Substitutions in a minibinder against a CBS domain-containing protein

The target, a CBS domain-containing protein from Pseudomonadota: MRVSEIMTRDVHLASPNDTITAVARQMAENDIGFMPVGDDDRLIGMITDRDIVVRGVADGMDPQARVADIMTTDVKYCFDDDEVDDVARNMGDIQVRRLPVVNHDKQLVGIVSLADAAREQPQMAGTGLKGVTEPGGSHNQSNRSG

The starting binder, 72 residues long: SEEWIEYYRVIAKLLRRIGGEEAEDAFLRFVEKRPFFKDKEEARRLFFEAVGAEDAEEFDRKLEEFKRRVAS

Predicted starting complex, target first:
Amino acid sequence: MRVSEIMTRDVHLASPNDTITAVARQMAENDIGFMPVGDDDRLIGMITDRDIVVRGVADGMDPQARVADIMTTDVKYCFDDDEVDDVARNMGDIQVRRLPVVNHDKQLVGIVSLADAAREQPQMAGTGLKGVTEPGGSHNQSNRSG
Amino acid sequence: SEEWIEYYRVIAKLLRRIGGEEAEDAFLRFVEKRPFFKDKEEARRLFFEAVGAEDAEEFDRKLEEFKRRVAS
């Protein structure tokens, strides 16, 4: 099963030039906790409600502060043709609940949630397996050589 | 101004959505740096609701704890 079959295509995309106030309003109005940041359809960053609160508000930024000032530019993502099982495992390993989905031109095409990805697989909780393996191995998002 | 009031209102909504000690610390730090509203009692009510304080006394205690941590 491919990510494109379960991803949310109705994506609320932010611009790097948007104010954090405008983005915070969209998050509150639409009950969402993060937004990808795009420039001409290309994924260039990500901003979360925690980023706005912890980094923006705590640092005393005003309403005119821009998304570009606080967004994360080292963005983790998956491809729309990736396998859901692999993505769900990767999301668990890196402890993210939502992941931008791109095509091979790095254009944003959707968002996948761990809840949606996990629903396609019976999760055994994985606690027993996790207790043996530690995160000391290699961690790459979706770009692993076999 | 109205721009600042709207900013504070949406931030309070995000804080309630996030919750937890990290969000409370960020919000209380911001309150210390800048006035939130013209009416201080209304600002206190909005803030302790956002940070999950049960009443103004608990909110004041959290603010005092935060002040000590920032001063260190």
């Amino acid at each position: 099963m491919r990510v494109s079959e379960i991803m949310t295509r109705d994506v609320h995309l932010a611009s790097p030039n948007d104010t954090i106030t405008a983005v915070a309003r969209q998050m509150a109005e639409n009950d969402i906790g993060f937004m990808p940041v795009g420039d001409d359809d290309r994924l260039i960053g990500m901003i979360t409600d925690r980023d706005i609160v912890v980094r923006g508000v705590a640092d005393g930024m005003d309403p005119q502060a821009r998304v570009a000032d606080i967004m994360t530019t080292d963005v983790k993502y998956c491809f729309d043709d990736d396998e859901v099982d692999d993505v769900a495992r990767n999301m668990g390993d890196i402890q993210v609940r939502r992941l931008p989905v791109v095509n091979h031109d790095k254009q944003l095409v959707g968002i996948v949630s761990l809840a949606d990805a996990a629903r396609e697989q019976p999760q055994m909780a994985g606690t027993g397996l996790k207790g043996v393996t530690e995160p000391g191995g290699s961690h790459n998002q979706s770009n692993r050589s076999g | 101004s109205e721009e600042w009031i709207e900013y504070y209102r949406v931030i309070a909504k995000l804080l309630r959505r996030i919750g937890g000690e990290e969000a409370e610390d960020a919000f209380l730090r911001f309150v210390e740096k800048r006035p939130f509203f013209k009416d201080k009692e209304e600002a206190r009510r909005l803030f302790f609701e956002a940070v999950g304080a049960e009443d103004a006394e608990e909110f004041d205690r959290k603010l005092e704890e935060f002040k000590r941590r920032v001063a260190s």

The site centers on two helical stretches of the target, around Ile20 to Glu29 and Asp49 to Asp59, and the loops after them. It mixes nonpolar residues such as Ala24, Ile52, Val53 and Val57 with charged ones such as Arg25, Asp49 and Arg50. The binder initially meets it mostly through helix 1. All structures and binding effects here are computed, and none is measured. Each variant is built on the baseline, the best design so far, and compared with it.

1. With p.Glu3Arg/p.Ile18Arg/p.Arg29Phe introduced, predicted affinity for the target falls. In the baseline, binder Glu3 hydrogen-bonds to target Gln64, Ile18 lies against target Asp49, Arg50 and Val53, and Arg29 meets target Ala58. The variant cannot be placed reliably, so its contacts are unknown. An arginine beside target Arg50 might be repelled. The starting design stays.

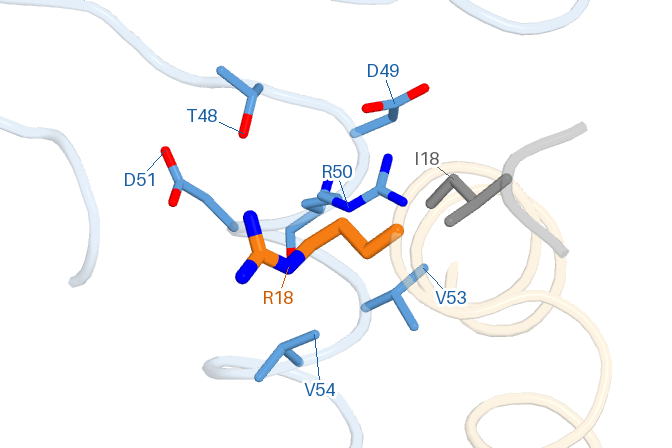
Binder p.Ile18Arg, overlaid on the earlier pose near target Asp49, Arg50 and Val53, with the old side chain gray, the new one orange and target residues blue. In every panel, a dashed line is a polar contact in that particular model; some don't hold up in repeat predictions, and the text doesn't count them.

2. For the p.Leu14Phe/p.Glu22His/p.Arg34Leu variant, we'd expect weaker binding than the baseline's. Binder Leu14 sits among target Ala24, Asp49, Ile52 and Val53, Glu22 forms a salt bridge with target Arg50, and loop residue Arg34 is peripheral. No dependable pose emerges. Crowding at position 14 and removal of the charge at 22 are both plausible costs.

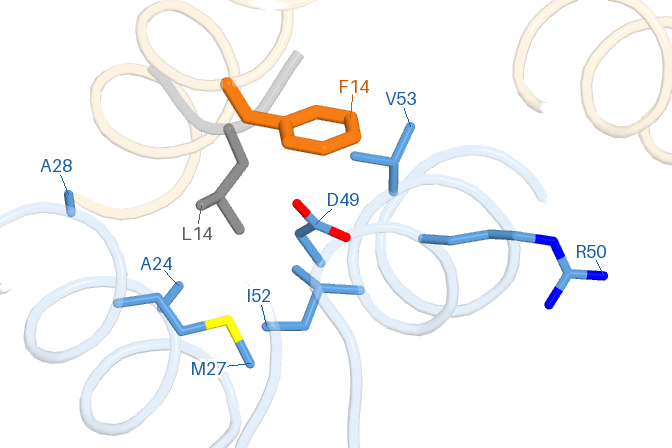
Binder p.Leu14Phe near target Ala24, Asp49, Ile52 and Val53.

3. The p.Glu3Ile/p.Trp4Asn/p.Phe30Met variant, set against the baseline, is a weaker predicted binder. The original side chains cover target Pro63 and Gln64 (Glu3), Asp62 and Pro63 (Trp4), and Val57 (Phe30). The new arrangement is uncertain, but asparagine could hardly replace the broad face that tryptophan offers a proline ring.

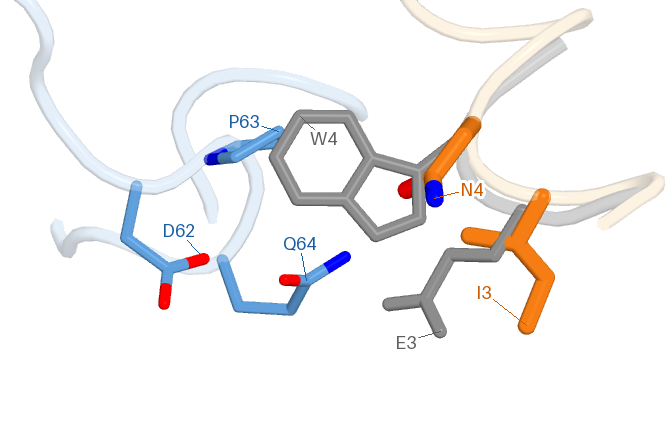
Binder p.Trp4Asn and p.Glu3Ile beside target Asp62, Pro63 and Gln64.

4. The p.Glu3Ile/p.Val10Trp/p.Ala23Leu variant's modelled grip on the target is tighter than before. Binder Trp10 keeps valine's contacts with target Ala24 and Arg25, trading Thr21 for Ala28 and Glu29. Ile3 lies against target Pro63 and Gln64 without the old hydrogen bond, while Leu23 has no consistent partner. The pose shifts: binder Leu14, Arg44 and Phe47 gain target Met27, Ala58 and Val53 respectively, and losses include the salt bridge from binder Glu6 to target Arg25. The large ring may help by covering more of the target helix, though it is not tested alone. This becomes the baseline.

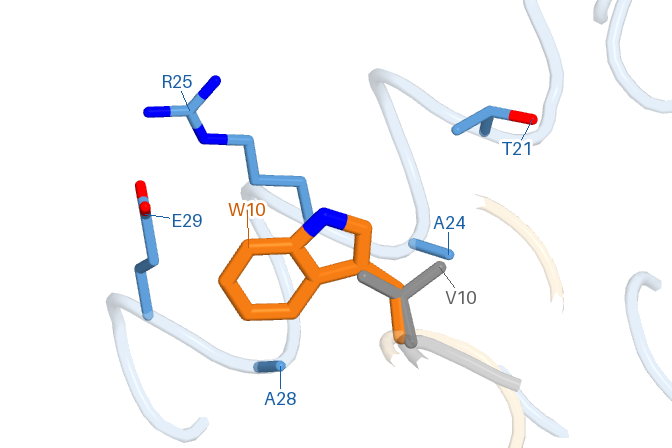
Binder p.Val10Trp along target Thr21, Ala24, Arg25, Ala28 and Glu29.

5. Here's what p.Tyr7Asn/p.Leu14Glu/p.Lys40Met does to this binder: it sharply lowers predicted affinity. Binder Tyr7 had covered target Ile20, Thr21 and Pro63, while Lys40 only grazed Ala58 and Asp59. The variant has no trustworthy placement. Glu14 is a likely liability, since it would put a negative charge in a largely nonpolar pocket beside target Asp49.

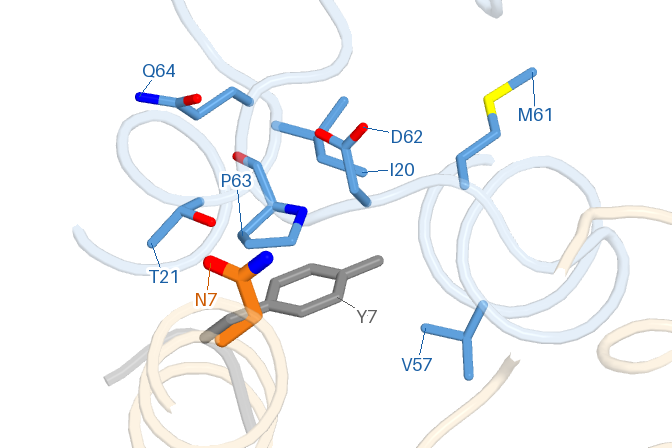
Binder p.Tyr7Asn, overlaid on the earlier pose near target Ile20, Thr21 and Pro63.

6. Under p.Tyr7His/p.Ile18Pro, predicted binding is far worse. Histidine offers a smaller, more polar ring where binder Tyr7 met target Ile20, Thr21 and Pro63. Proline replaces a residue touching target Asp49 and, lacking a backbone NH, may distort helix 1. With the pose unresolved, both explanations are inferences.

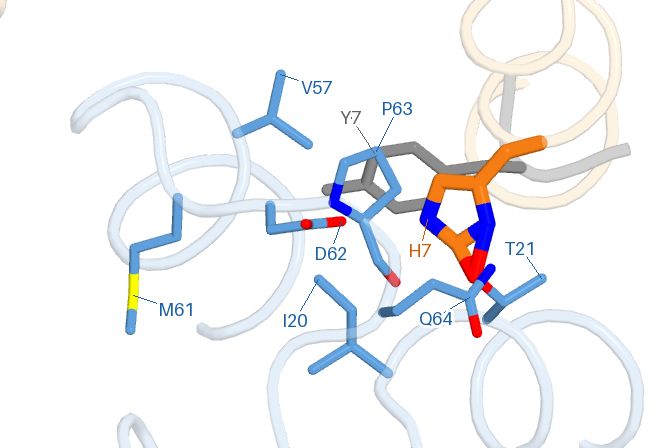
Binder p.Tyr7His near target Ile20, Thr21 and Pro63.

7. With p.Trp10Tyr/p.Arg44Glu/p.Lys67Trp introduced, computed affinity falls. Binder Trp10 spans target Ala24 to Glu29, Arg44 pairs with target Asp59, and Lys67 sits near the like-charged target Arg50. No reliable complex shows their replacements. Tyrosine is a fairly conservative change, whereas Glu44 could turn an attraction into a repulsion.

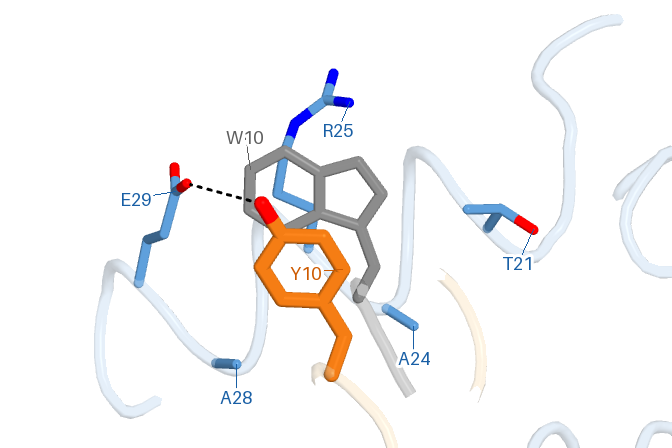
Binder p.Trp10Tyr beside target Ala24, Arg25, Ala28 and Glu29.

8. For the p.Arg44Phe variant, we'd expect weaker binding than the baseline's. This isolates a position in binder helix 3. Phenylalanine still touches target Ala58 but cannot form the salt bridge to Asp59, and binder Phe47 also loses target Val53. Together with variant 7, this suggests that the positive charge matters, so Arg44 stays.

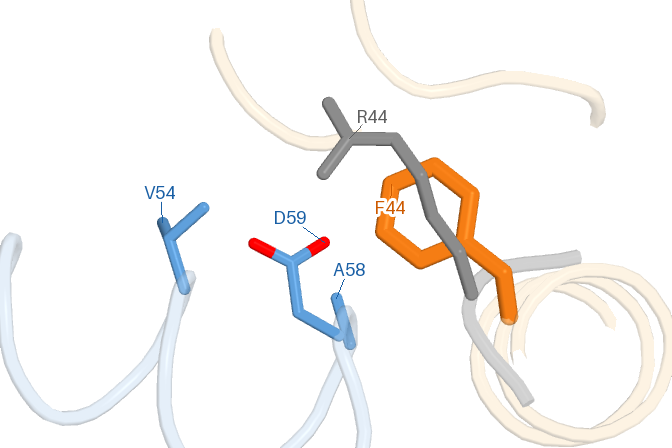
Binder p.Arg44Phe next to target Ala58 and Asp59.

9. The p.Glu6Leu/p.Leu15Glu variant, set against the baseline, is predicted to be a much weaker binder. Binder Glu6 had touched target Thr21, and Leu15 had rested against target Val53. Where the variant sits is unclear. Burying a carboxylate against valine would probably be costly, though Leu6 may contribute too.

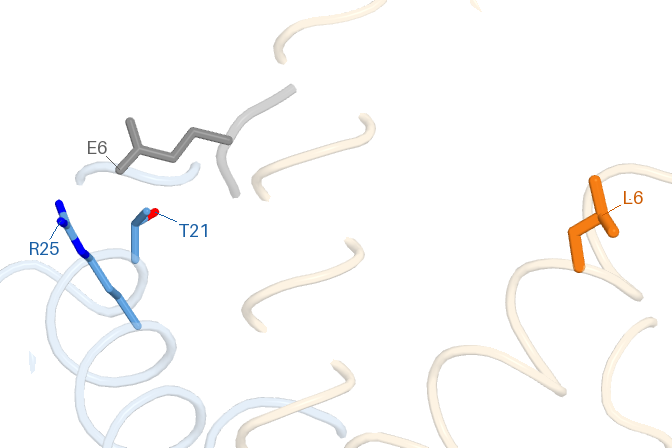
Binder p.Glu6Leu, overlaid on the earlier pose near target Thr21 and Arg25.

10. The p.Leu14Lys/p.Arg34Gln variant's predicted grip is far looser than before, and its pose is undetermined. Binder Arg34 only brushes target Val57 and Gly60, so suspicion falls on replacing Leu14, which is surrounded by target Ala24, Met27, Ala28, Asp49 and Ile52. Even with Asp49 nearby, this pocket seems to suit a positive charge no better than a negative one.

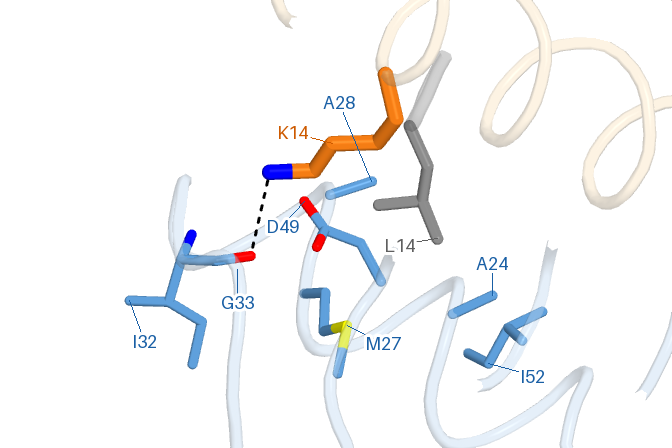
Binder p.Leu14Lys among target Ala24, Met27, Ala28, Asp49 and Ile52.

11. Here's what p.Tyr7Asn/p.Leu14Tyr/p.Phe30Ile does: it greatly lowers modelled affinity. Binder Tyr7's ring is again removed from target Ile20, Thr21 and Pro63, Leu14's pocket receives a bulky ring with a hydroxyl, and Phe30, now marginal against target Val57, shrinks. No credible pose is available to separate these effects.

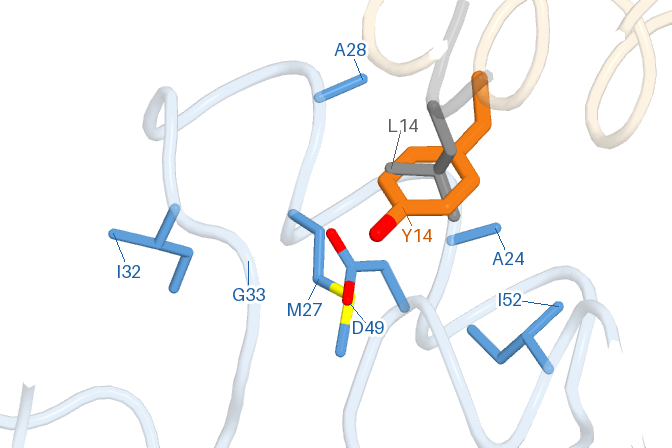
Binder p.Leu14Tyr among target Ala24, Met27, Asp49 and Ile52.

12. Under p.Leu15Val, predicted binding is essentially unaffected. Valine touches target Val53 just as leucine does. Binder Ile18 gains Val53 too, and Tyr7 swaps target Thr21 for Asp62. Position 15 apparently tolerates a smaller nonpolar side chain, but with no clear gain the baseline keeps Leu15.

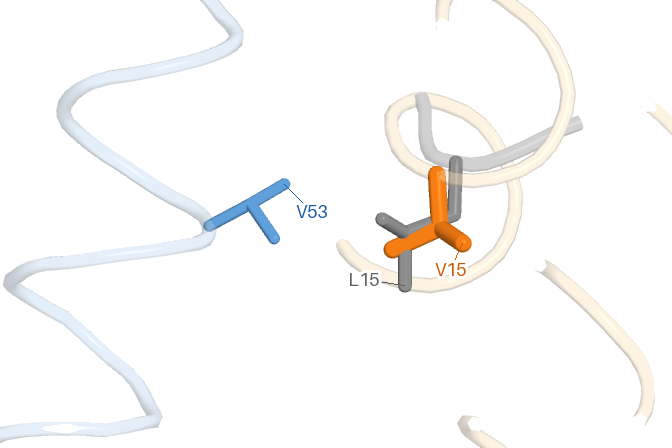
Binder p.Leu15Val against target Val53.

13. With p.Leu63Ile introduced, predicted affinity rises. This residue in binder helix 4 lies against target Arg50 both before and after, so the contacts don't explain the gain. Isoleucine is carried into the new baseline.

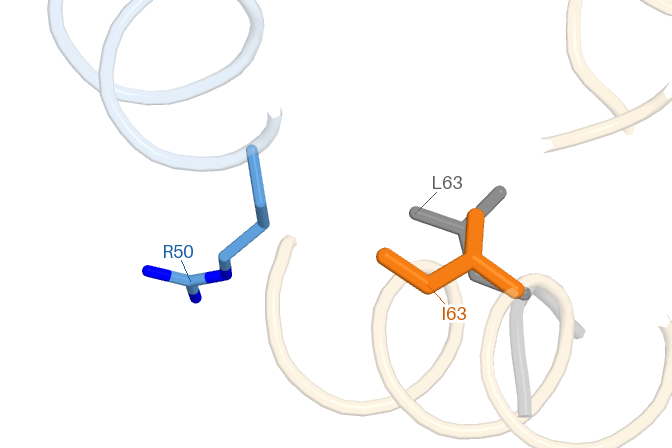
Binder p.Leu63Ile beside target Arg50.

14. For the p.Leu14Phe/p.Ala56Leu/p.Phe59Ile variant, we'd expect weaker binding than the baseline's. Binder Phe14 retains most of leucine's partners but loses target Ala28, and nearby Arg17 loses target Ile32 and its hydrogen bond to the Asp31 backbone. Leu56 makes firmer contact with target Val54, but Ile59 fails to hold Val53 and Val54 as phenylalanine did. Binder Glu6 regains its salt bridge to target Arg25, while Asp60 loses contact with Arg50. Too much bulk at 14 or too little at 59 could be responsible.

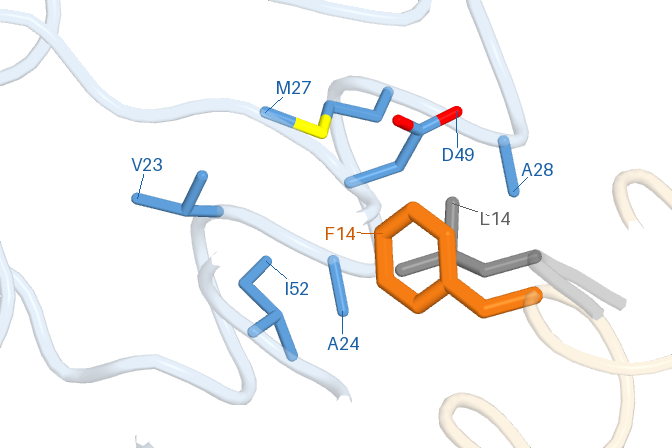
Binder p.Leu14Phe with target Ala24, Met27, Ala28, Asp49 and Ile52.

15. The p.Ile11Met/p.Lys40Pro variant, set against the baseline, is a stronger predicted binder. Binder Ile11 reached only target Val57, whereas Met11 also reaches Ile20, Thr21, Ala24 and Ile52. Its long, unbranched side chain seems to fill the groove between the target helices. Pro40 settles against target Asp59, which lysine only skimmed, and may share the credit. Target Thr21 also passes from binder Tyr7 to Trp10. Both substitutions are kept.

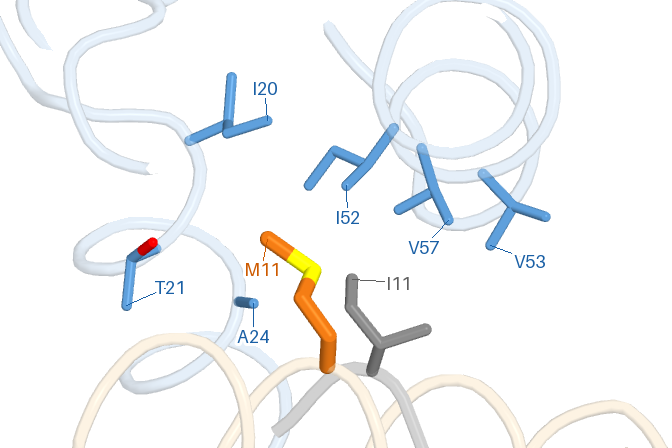
Binder p.Ile11Met among target Ile20, Thr21, Ala24, Ile52 and Val57.

16. The p.Trp10Tyr/p.Phe30Tyr/p.Phe59Tyr variant's computed grip is tighter than before. Binder Tyr30 keeps phenylalanine's contact with target Val57 and adds hydrogen bonds to the backbone of Val57, Ala58 and Gly60, making its hydroxyl the likeliest contributor. Tyr59 still covers target Val53 and Val54. Tyr10 holds target Ala24, Arg25 and Glu29 but gives up Ala28 and Thr21, which binder Ile3 picks up. Since Tyr10 also appeared in variant 7, its own effect remains uncertain. All three enter the baseline.

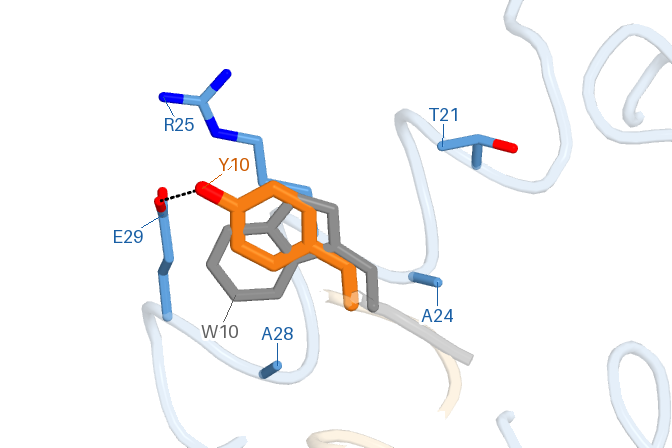
Binder p.Trp10Tyr along target Thr21, Ala24, Arg25, Ala28 and Glu29.

17. Here's what p.Met11Ile/p.Tyr30Leu/p.Pro35Tyr does: it lowers predicted affinity a great deal. Binder Ile11 retreats to target Val57 alone, Leu30 loses tyrosine's packing and hydrogen bonds, and Tyr35 finds no lasting partner where proline grazed target Gly60. Binder Phe36 and Ala43 lose target Met61 and Asp59 respectively. New contacts from binder Tyr7 and Lys13 evidently don't compensate, which fits useful roles for Met11 and Tyr30.

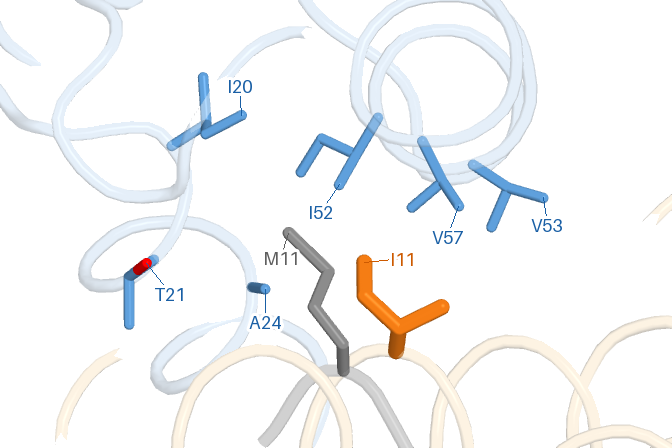
Binder p.Met11Ile near target Ile20, Ala24, Ile52 and Val57.

18. Under p.Tyr7Pro/p.Ile18Thr/p.Glu64Arg, modelled binding is much worse. Binder Pro7 still touches target Pro63, and Tyr8 joins it, but Ile3 and Trp4 lose that residue and Ile3 also loses Thr21. Proline may be disturbing the start of helix 1. Thr18 has only a faint contact with target Asp49, and Arg64 has no stable partner where glutamate brushed target Arg97. The baseline stands.

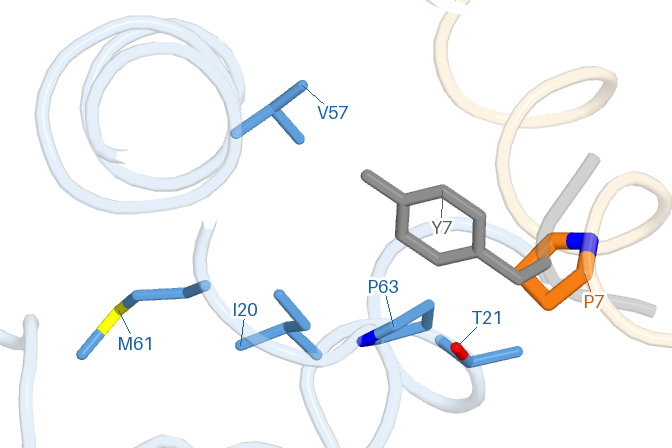
Binder p.Tyr7Pro near target Ile20, Thr21 and Pro63.

The best design is variant 16, which carries p.Glu3Ile/p.Val10Tyr/p.Ile11Met/p.Ala23Leu/p.Phe30Tyr/p.Lys40Pro/p.Phe59Tyr/p.Leu63Ile. It is predicted to bind far better than the start, and its interface is modelled with confidence.

Its sequence: SEIWIEYYRYMAKLLRRIGGEELEDAFLRYVEKRPFFKDPEEARRLFFEAVGAEDAEEYDRKIEEFKRRVAS

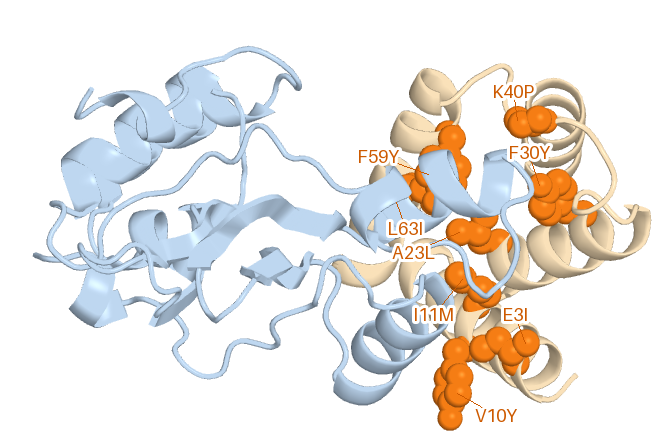
The whole final complex, with the target pale blue, the binder pale orange and side chains that differ from the start as orange spheres.

The predictions favor a nonpolar center on binder helix 1: a long, flexible Met11 between target Ile20, Ala24, Ile52 and Val57, leucine at 14 beside Met27, and leucine or valine at 15 against Val53. Around it, they favor rings. Binder Trp4 and Tyr7 cover target Pro63 along with Ile3, an aromatic at 10 lies along Arg25 and Glu29, and Phe47 and Tyr59 cover Val53. Tyr30 adds a hydroxyl that reaches the target backbone around Val57 to Gly60.

The favored charges are complementary: binder Arg17 with target Asp31 and Asp49, Arg44 with Asp59, and Asp60 with Arg50. Isoleucine is also preferred to leucine at 63, for no evident reason.

The predictions argue against charge at 14 or 15, aromatic bulk at 14, proline at 7 or 18, shrinking the rings at 4, 7, 30 or 59, and replacing Arg44. Only the last was tested alone, so the other warnings are inferred from combined substitutions.